# Side-chain swaps in a nanobody designed against an HxlR-type protein

The target is an HTH hxlR-type domain-containing protein from the Terrabacteria group.

Target sequence: MADRHTRVTVNGTSSQEGDCEPDSNVCGLRDVLDRIGDTWSVLVIIQLRLHGRRRFGQLLRSVEGISQRMLTVTLRRLQRDGLISRTVLDTSPPQVEYALTGTGESLTVVLRQLVDWATDNRESIAAARRRWDRGADTPTHSL

Starting nanobody, numbered sequentially rather than by an antibody scheme: QVQLQESGGGLVQAGGSLRLSCAASGNYPSDYGTGWYRQAPGKEREFVAAIKGGDRTKYADSVKGRFTISRDNAKNTVYLQMNSLKPEDTAVYYCASGLLMYWGQGTQVTVSS

Predicted structure:
């Protein structure tokens, strides 16, 4: 059968290695992994978890080293993924605030577990890196 | 399990000084960045100071020149030296680390006029 090995995308998740189809839930998983691997996204999420609602300037000052351009890009990505909301308040003058959505809040639980794992495994990872840099466990890779 | 414990809070007259300590225990990486936050009654928790890798420091504008953050890696302890204290510095002071995922229980600082 030409397609009997049909990729199983049950509940929008696939455990098969593979192509990222535009409407595949594998792309959804990849997007989540990209966000937790993106330092700026993680730092913005943490600031919003800690403080709740924040304006752009407050985030710019609280996320060390981020540029205005990068914060703009980061907020747009997080909003596109439904992890934060952008609200224009009916005030005079109008104010714009960002906050975690329910989905964004639930992601912070996963981030906490990742921080815990990294903390528990830090020395093991560092030791492995030292062995690699000395060439003890791998072929000569400096070629 | 990482545990952070603050100490050194108390009552002090305006213009006085206090030194806060944040001692870490458990499987705590000594190279994590550590920061101090404070919360006055009815106010949002606000950033005070942080010390990061390479001993780089950052301070809130309201405390620059009065507060100094430092660390002793041998003791797994971060200090906040608070000089020229003002009544508006009155708050519970918390230390935090691990991308703000590890927090202490807080220590009360009260500055009387």
């Amino acid at each position: 059968m030409a397609d009997r090995h049909t990729r199983v995308t049950v509940n929008g998740t696939s455990s098969q290695e593979g192509d990222c189809e535009p409407d595949s839930n594998v792309c959804g998983l990849r997007d989540v992994l990209d966000r937790i691997g993106d330092t700026w996204s993680v730092l913005v999420i943490i600031q919003l978890r800690l403080h709740g609602r924040r304006r752009f300037g407050q985030l710019l000052r609280s996320v060390e080293g981020i540029s205005q351009r990068m914060l703009t890009v980061t907020l747009r990505r997080l909003q596109r993924d439904g992890l934060i909301s952008r609200t224009v308040l009916d005030t005079s003058p109008p104010q714009v605030e960002y906050a975690l959505t329910g989905t964004g809040e639930s992601l912070t639980v996963v981030l906490r577990q990742l921080v815990d794992w990294a903390t528990d495994n830090r020395e093991s990872i560092a030791a492995a890196r030292r062995r690699w840099d000395r060439g003890a466990d791998t072929p000569t890779h400096s070629l | 399990q990482v545990q952070l414990q603050e100490s050194g809070g108390g009552l002090v007259q305006a213009g006085g000084s206090l030194r806060l300590s944040c001692a870490a225990s458990g499987n705590y990486p000594s190279d994590y960045g550590t920061g101090w936050y404070r919360q006055a009654p009815g106010k949002e928790r606000e950033f005070v100071a942080a010390i990061k890798g390479g001993d780089r420091t950052k301070y809130a504008d309201s405390v620059k020149g009065r507060f100094t953050i430092s660390r002793d890696n041998a003791k797994n302890t971060v200090y906040l030296q608070m000089n020229s204290l003002k009544p508006e510095d009155t708050a519970v002071y918390y230390c935090a680390s691990g991308l703000l995922m590890y927090w202490g229980q807080g220590t009360q600082v009260t500055v009387s006029s």

All structures and outcomes are computed rather than measured, with each effect drawn from a comparison of predicted interfaces.

## K58L

The CDR2 swap K58L is predicted to be harmful, so the starting design remains the parent, the best design so far. Binder K58 donates a hydrogen bond to the backbone of target R61. Leucine has no side-chain donor, which may account for the loss, although the candidate cannot be placed reliably on the target.

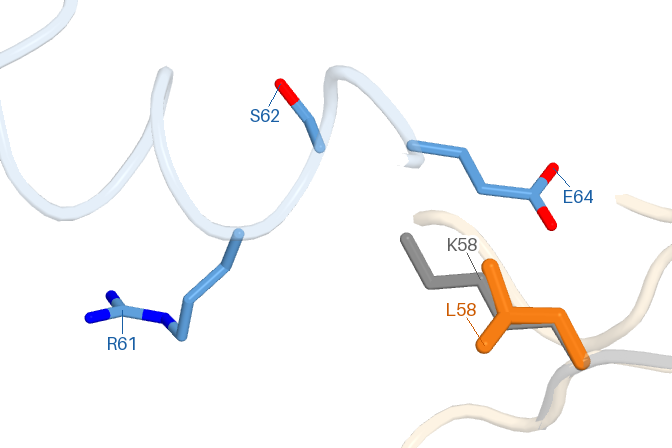
K58L overlaid on the parent's pose near target R61, S62 and E64, with the old side chain gray, the new one orange and target residues blue. Throughout, dashed lines are the polar contacts of just the one model drawn; the discussion ignores those that don't recur across predictions.

## N27Y and P29Y

With N27Y and P29Y in CDR1, the candidate underperforms in silico. The parent's N27 hydrogen-bonds to the backbone of target T119, while its P29 rests against target T119 and R122. Two bulky rings could crowd this patch, and removing proline could loosen the loop, but the new binding mode is uncertain and neither swap can be singled out.

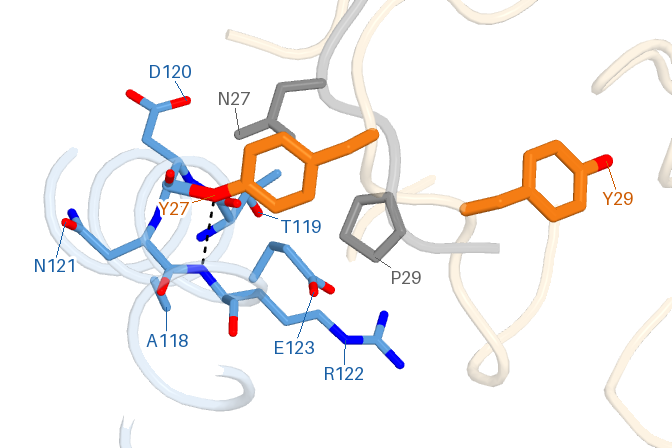
N27Y and P29Y beside target residues A118 through E123.

## N27T

N27T alone is a predicted loss. Threonine is small and polar, yet it branches earlier than asparagine and may not reach the backbone of target T119 as the parent's amide does. No dependable geometry emerges to confirm this.

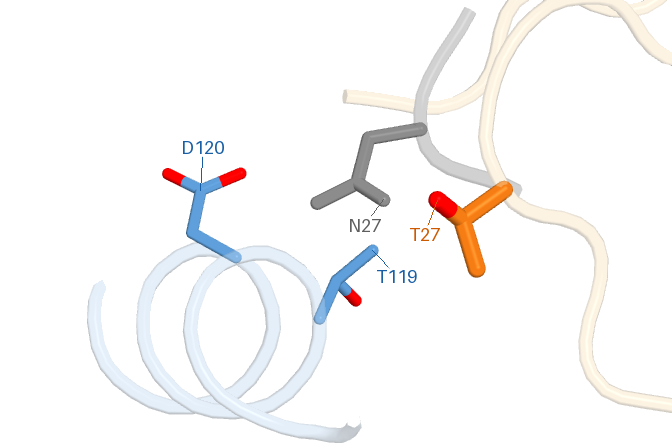
N27T overlaid on the parent's pose near target T119 and D120.

## N27Q and Y102W

Together, N27Q and the CDR3 swap Y102W are predicted to destabilize the complex. Binder Y102 lies against target V115 and T119 and hydrogen-bonds to target D116 and T119. Tryptophan is larger and lacks the hydroxyl, while glutamine alters the binder's link from position 27 to target T119. Either could disturb this helix face, but the candidate's placement is too doubtful to say which.

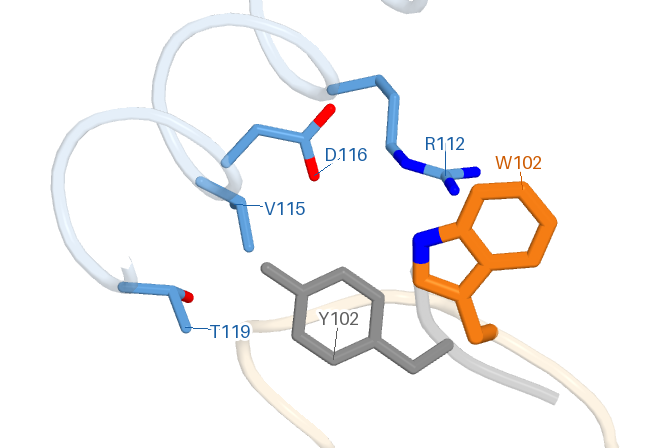
Y102W overlaid on the parent's pose among target R112, V115, D116 and T119.

## N27Q

The candidate carrying only N27Q is expected to be a weaker binder, and it finds no convincing position on the target. Glutamine keeps the amide but adds a methylene. Taken with N27T, this suggests that the bond to the backbone of target T119 depends on asparagine's particular reach. It also means the preceding loss cannot be pinned on Y102W.

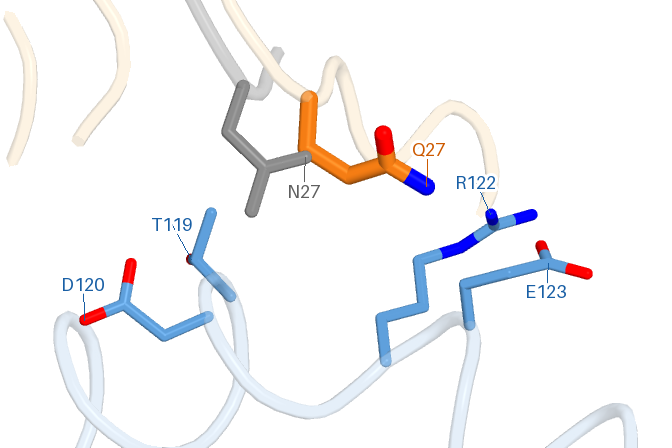
N27Q near target T119, D120, R122 and E123.

## D31P and L99H

Pairing D31P in CDR1 with L99H in CDR3 is predicted to be harmful. The parent's D31 forms a salt bridge with target R122, and its L99 touches target I46. Proline removes the charge and constrains the backbone, while histidine brings polarity to a hydrophobic contact. Both are plausible costs, though the new contacts remain unresolved.

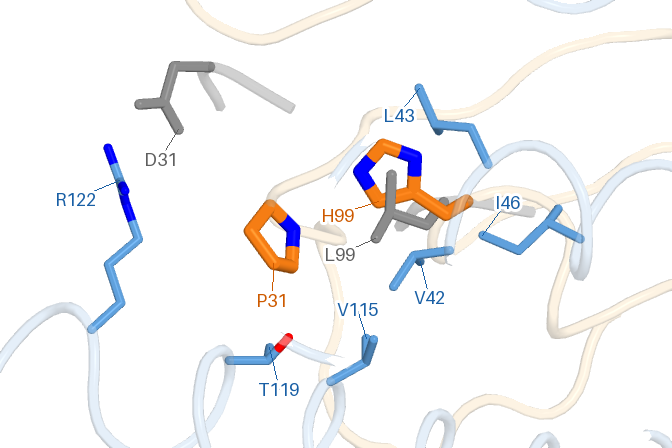
L99H and D31P with target V42, L43, I46, V115, T119 and R122.

## D31S and L99D

D31S with L99D also underperforms in silico, leaving no trustworthy model of the complex. Serine cannot replace the salt bridge to target R122, and aspartate would probably be costly to bury beside target I46. The pairing does not separate these effects.

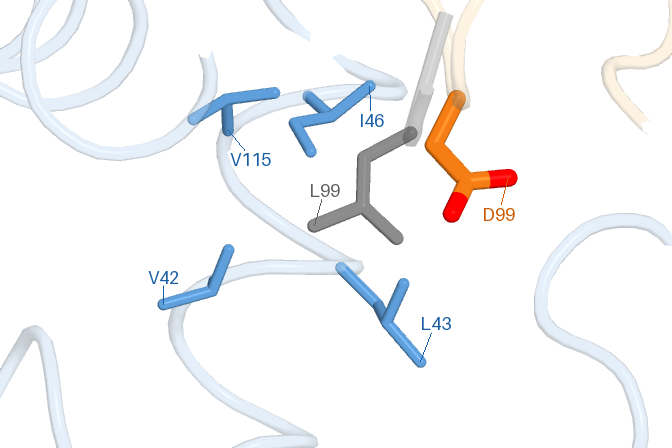
L99D near target V42, L43, I46 and V115.

## N27Y and G98M

A predicted loss follows from N27Y combined with G98M in CDR3. Binder G98 only grazes target V115, but that need not mean there is room for methionine. Tyrosine also removes the amide that bonds to the backbone of target T119. With the candidate's orientation uncertain, the cause stays open, and the starting design is still the parent.

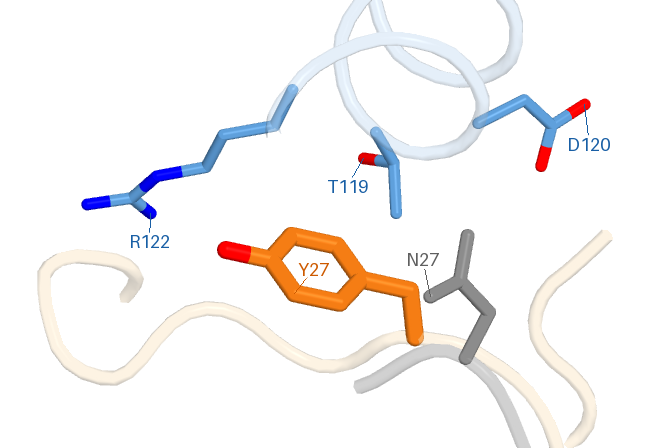
N27Y beside target T119, D120 and R122.

## Y28F, D55G and K58R

The combination of Y28F, D55G and K58R is predicted to be helpful and becomes the new parent. Binder positions 28 and 55 make no consistent target contact before or after. At position 58, lysine's hydrogen bond to the backbone of target R61 gives way to an arginine that lies against target E64 and forms a salt bridge with it.

Arginine's broad, charged guanidinium suits this acidic loop residue, offering polar bonding that the earlier leucine could not. K58R is the most visible explanation, but the other swaps may contribute through loop shape or charge.

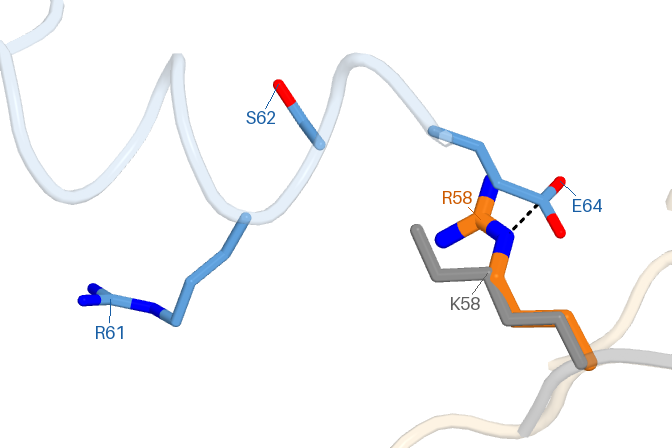
K58R near target R61, S62 and E64.

## R56H and Y102H

Against the new parent, R56H with Y102H is predicted to destabilize the complex. Binder R56 forms a salt bridge with target E64, whereas the shorter, mostly neutral H56 makes no lasting contact. Binder Y102 spans target R112, V115 and T119, with hydrogen bonds to D116, T119 and the helix backbone; H102 keeps only a bond to target D116.

Elsewhere, binder Y32 loses its hydrogen bond to target T119, and binder M101 leaves target V115. The result probably reflects erosion at both the acidic loop and the helix.

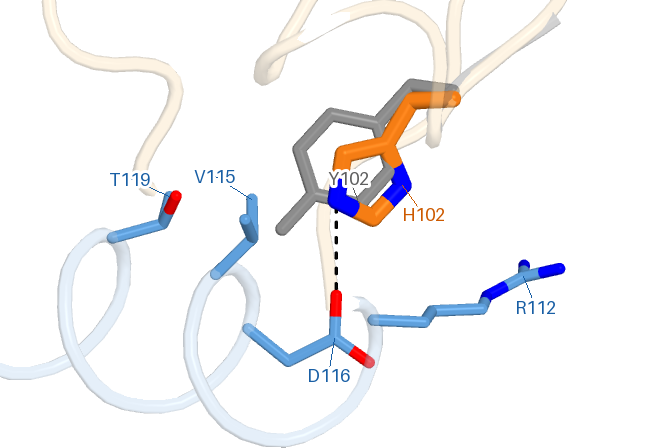
Y102H among target R112, V115, D116 and T119.

## L99P

L99P is a large predicted loss. The parent's leucine makes a hydrophobic contact with target I46, while the candidate has no credible docked arrangement. Proline shortens the side chain, removes a backbone NH and restricts the chain, so it may distort the neighboring CDR3 residues as well.

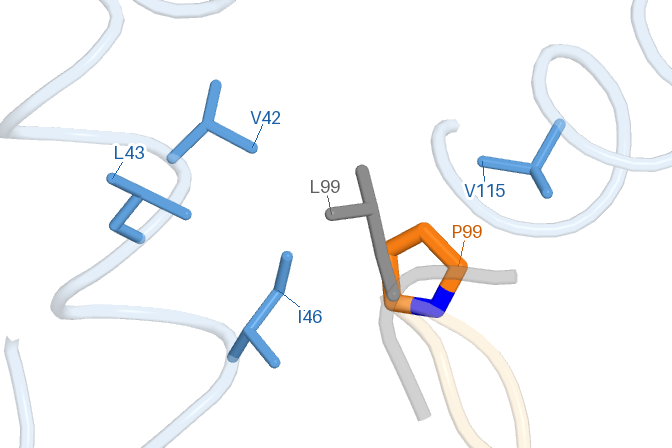
L99P near target V42, L43, I46 and V115.

## L99Y and Y102H

The candidate with L99Y and Y102H is expected to be a much weaker binder. Tyrosine may fit poorly where leucine meets target I46, and histidine probably covers less of the target helix from R112 to T119, as it does when paired with R56H. The complex is too poorly defined to apportion the loss.

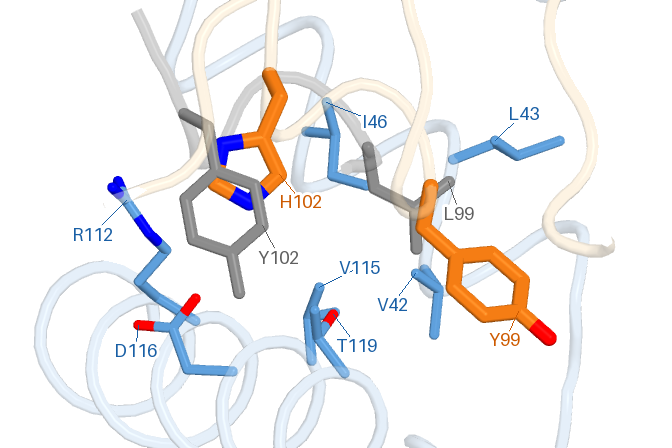
Y102H and L99Y with target V42, L43, I46, R112, V115, D116 and T119.

## Y32K, L100D and Y102L

Introducing Y32K, L100D and Y102L together is predicted to be very harmful. In the parent, both tyrosines pack against and hydrogen-bond to target T119, and binder L100 touches target I46. The swaps would put a positive charge near target R122, place a negative charge on a nonpolar surface and remove both hydroxyl-bearing rings. Any of these could explain why no clear binding mode emerges.

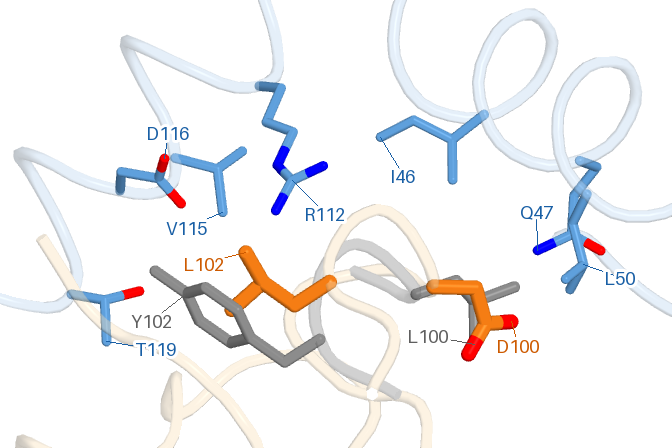
Y102L and L100D with target I46, Q47, L50, R112, V115, D116 and T119.

## M101F

The single CDR3 swap M101F is predicted to stabilize the complex greatly and is carried forward. Binder M101 sits among target I46, L111, R112 and V115, with its backbone hydrogen-bonded to R112. Phenylalanine keeps all of these contacts and also reaches target R49. The backbone of binder L100 gains a hydrogen bond to target R49, while binder Y102 gives up one to the backbone of target V115.

A rigid, flat ring probably fills the space between these target helices better than flexible methionine, meeting both the hydrophobic residues and the nonpolar stems of the arginines.

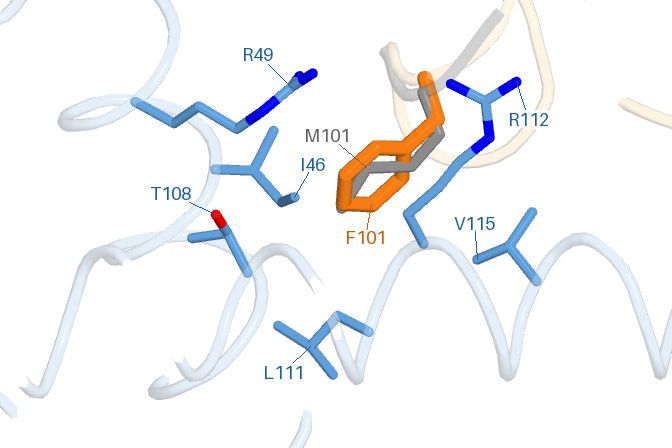
M101F among target I46, R49, T108, L111, R112 and V115.

## S30D and G54D

Adding S30D in CDR1 and G54D in CDR2 gives a candidate that outperforms the parent in silico and replaces it. Neither position contacts the target consistently, before or after, but the surroundings shift. Binder Q1 and F28 gain backbone hydrogen bonds to target D120 and R122, respectively, and binder Y32 settles against target L43 while losing a bond to the backbone of target T119. Target R122 loses its contact with binder P29 and its salt bridge with binder D31.

These trades do not clearly explain the gain. An indirect effect of loop shape or overall charge is possible, and neither swap can be credited alone.

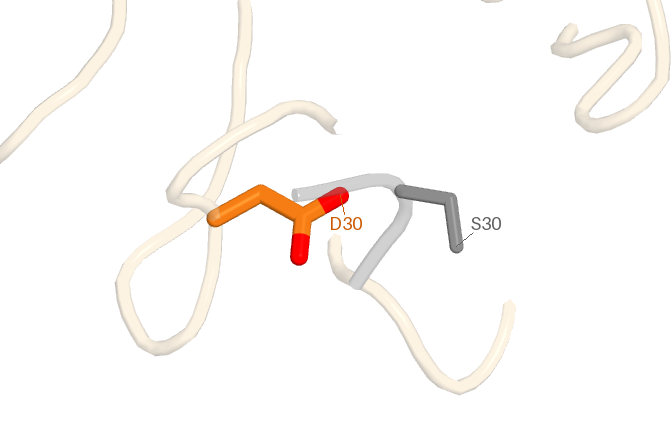
S30D with the earlier binder overlaid on the new pose and no target residue close enough to draw.

## F101Y

F101Y underperforms by a wide margin in silico. In the current parent, F101 nestles among target I46, R49, T108, L111, R112 and V115. Tyrosine adds only a hydroxyl, yet the candidate can no longer be positioned with confidence. The pocket may lack either the room or a hydrogen-bond partner for a polar group at the ring's tip.

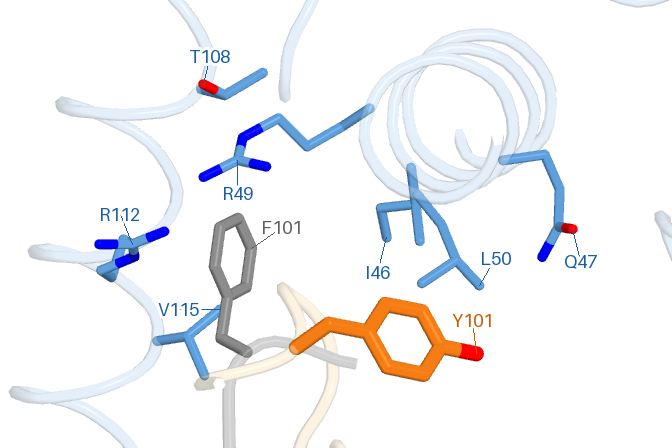
F101Y near target I46, Q47, R49, L50, T108, R112 and V115.

## K52G, L99M and F101W

K52G, L99M and F101W together bring a large predicted loss, so the parent stands. Glycine removes the salt bridge from binder K52 to target E64. Binder L99, which touches target V115 in this parent, becomes a methionine lying against target T39, V42 and L43. Binder W101 reaches target L50 but loses target L111 and the backbone hydrogen bond to target R112, suggesting that the larger ring sits less deeply.

The wider interface also rearranges. Binder V2 meets target T119, and binder Y32 and E44 gain hydrogen bonds to the target's E64 backbone and Q58, respectively. Meanwhile, binder Q1, Y37 and L100 lose their respective contacts with target D120, L50 and I46. The new contacts apparently fail to compensate, though no individual swap is isolated.

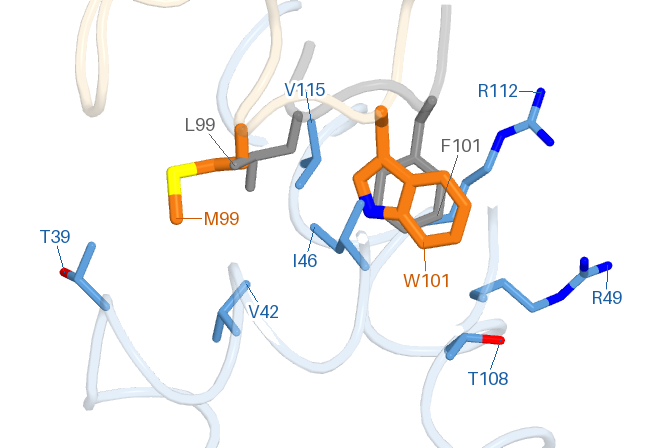
F101W and L99M with target T39, V42, I46, R49, T108, R112 and V115.

## The design with Y28F, S30D, G54D, D55G, K58R and M101F

The best design overall carries these six swaps. It is expected to be a much stronger binder than the starting nanobody, and its interface is predicted with confidence.

Final sequence: QVQLQESGGGLVQAGGSLRLSCAASGNFPDDYGTGWYRQAPGKEREFVAAIKGDGRTRYADSVKGRFTISRDNAKNTVYLQMNSLKPEDTAVYYCASGLLFYWGQGTQVTVSS

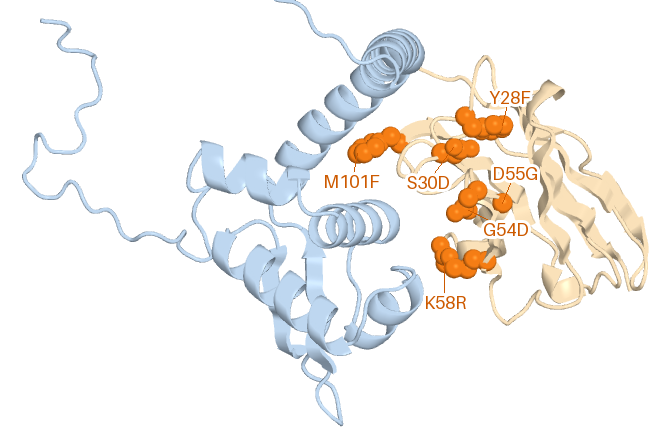
The whole final complex, with the target pale blue, the binder pale orange and side chains that differ from the start as orange spheres.

## What the predictions favor against this target

The predictions favor a hydrophobic CDR3 laid across the target's helices. The clearest preference is for phenylalanine at binder position 101, between target I46, R49, T108, L111, R112 and V115. Methionine and tyrosine both fare much worse, as does a combination containing tryptophan. Binder L99 and L100 supply nonpolar contacts with target V115 and I46, while binder Y102 combines ring packing with hydrogen bonds to target D116 and T119. Every candidate altering these three flanking residues underperforms in silico, although only L99P is tested alone.

Around this core, the models favor complementary charges, with binder K52 and R58 facing target E64. The framework adds contacts that no swap tests: binder E44 pairs with target R54, and binder Y37 and W103 cover target L50. In CDR1, asparagine is preferred at position 27 in the starting design, whereas the salt bridge from binder D31 appears dispensable once the contacts rearrange. Aspartates at binder positions 30 and 54 are jointly favorable without steady target contact.

The predictions argue against proline at position 99, a polar-tipped or oversized ring at 101 and leucine at 58. More tentatively, because the evidence comes from combined swaps, they also discourage charged or polar residues at 99 and 100, replacing Y102, and removing the basic CDR2 side chains near target E64.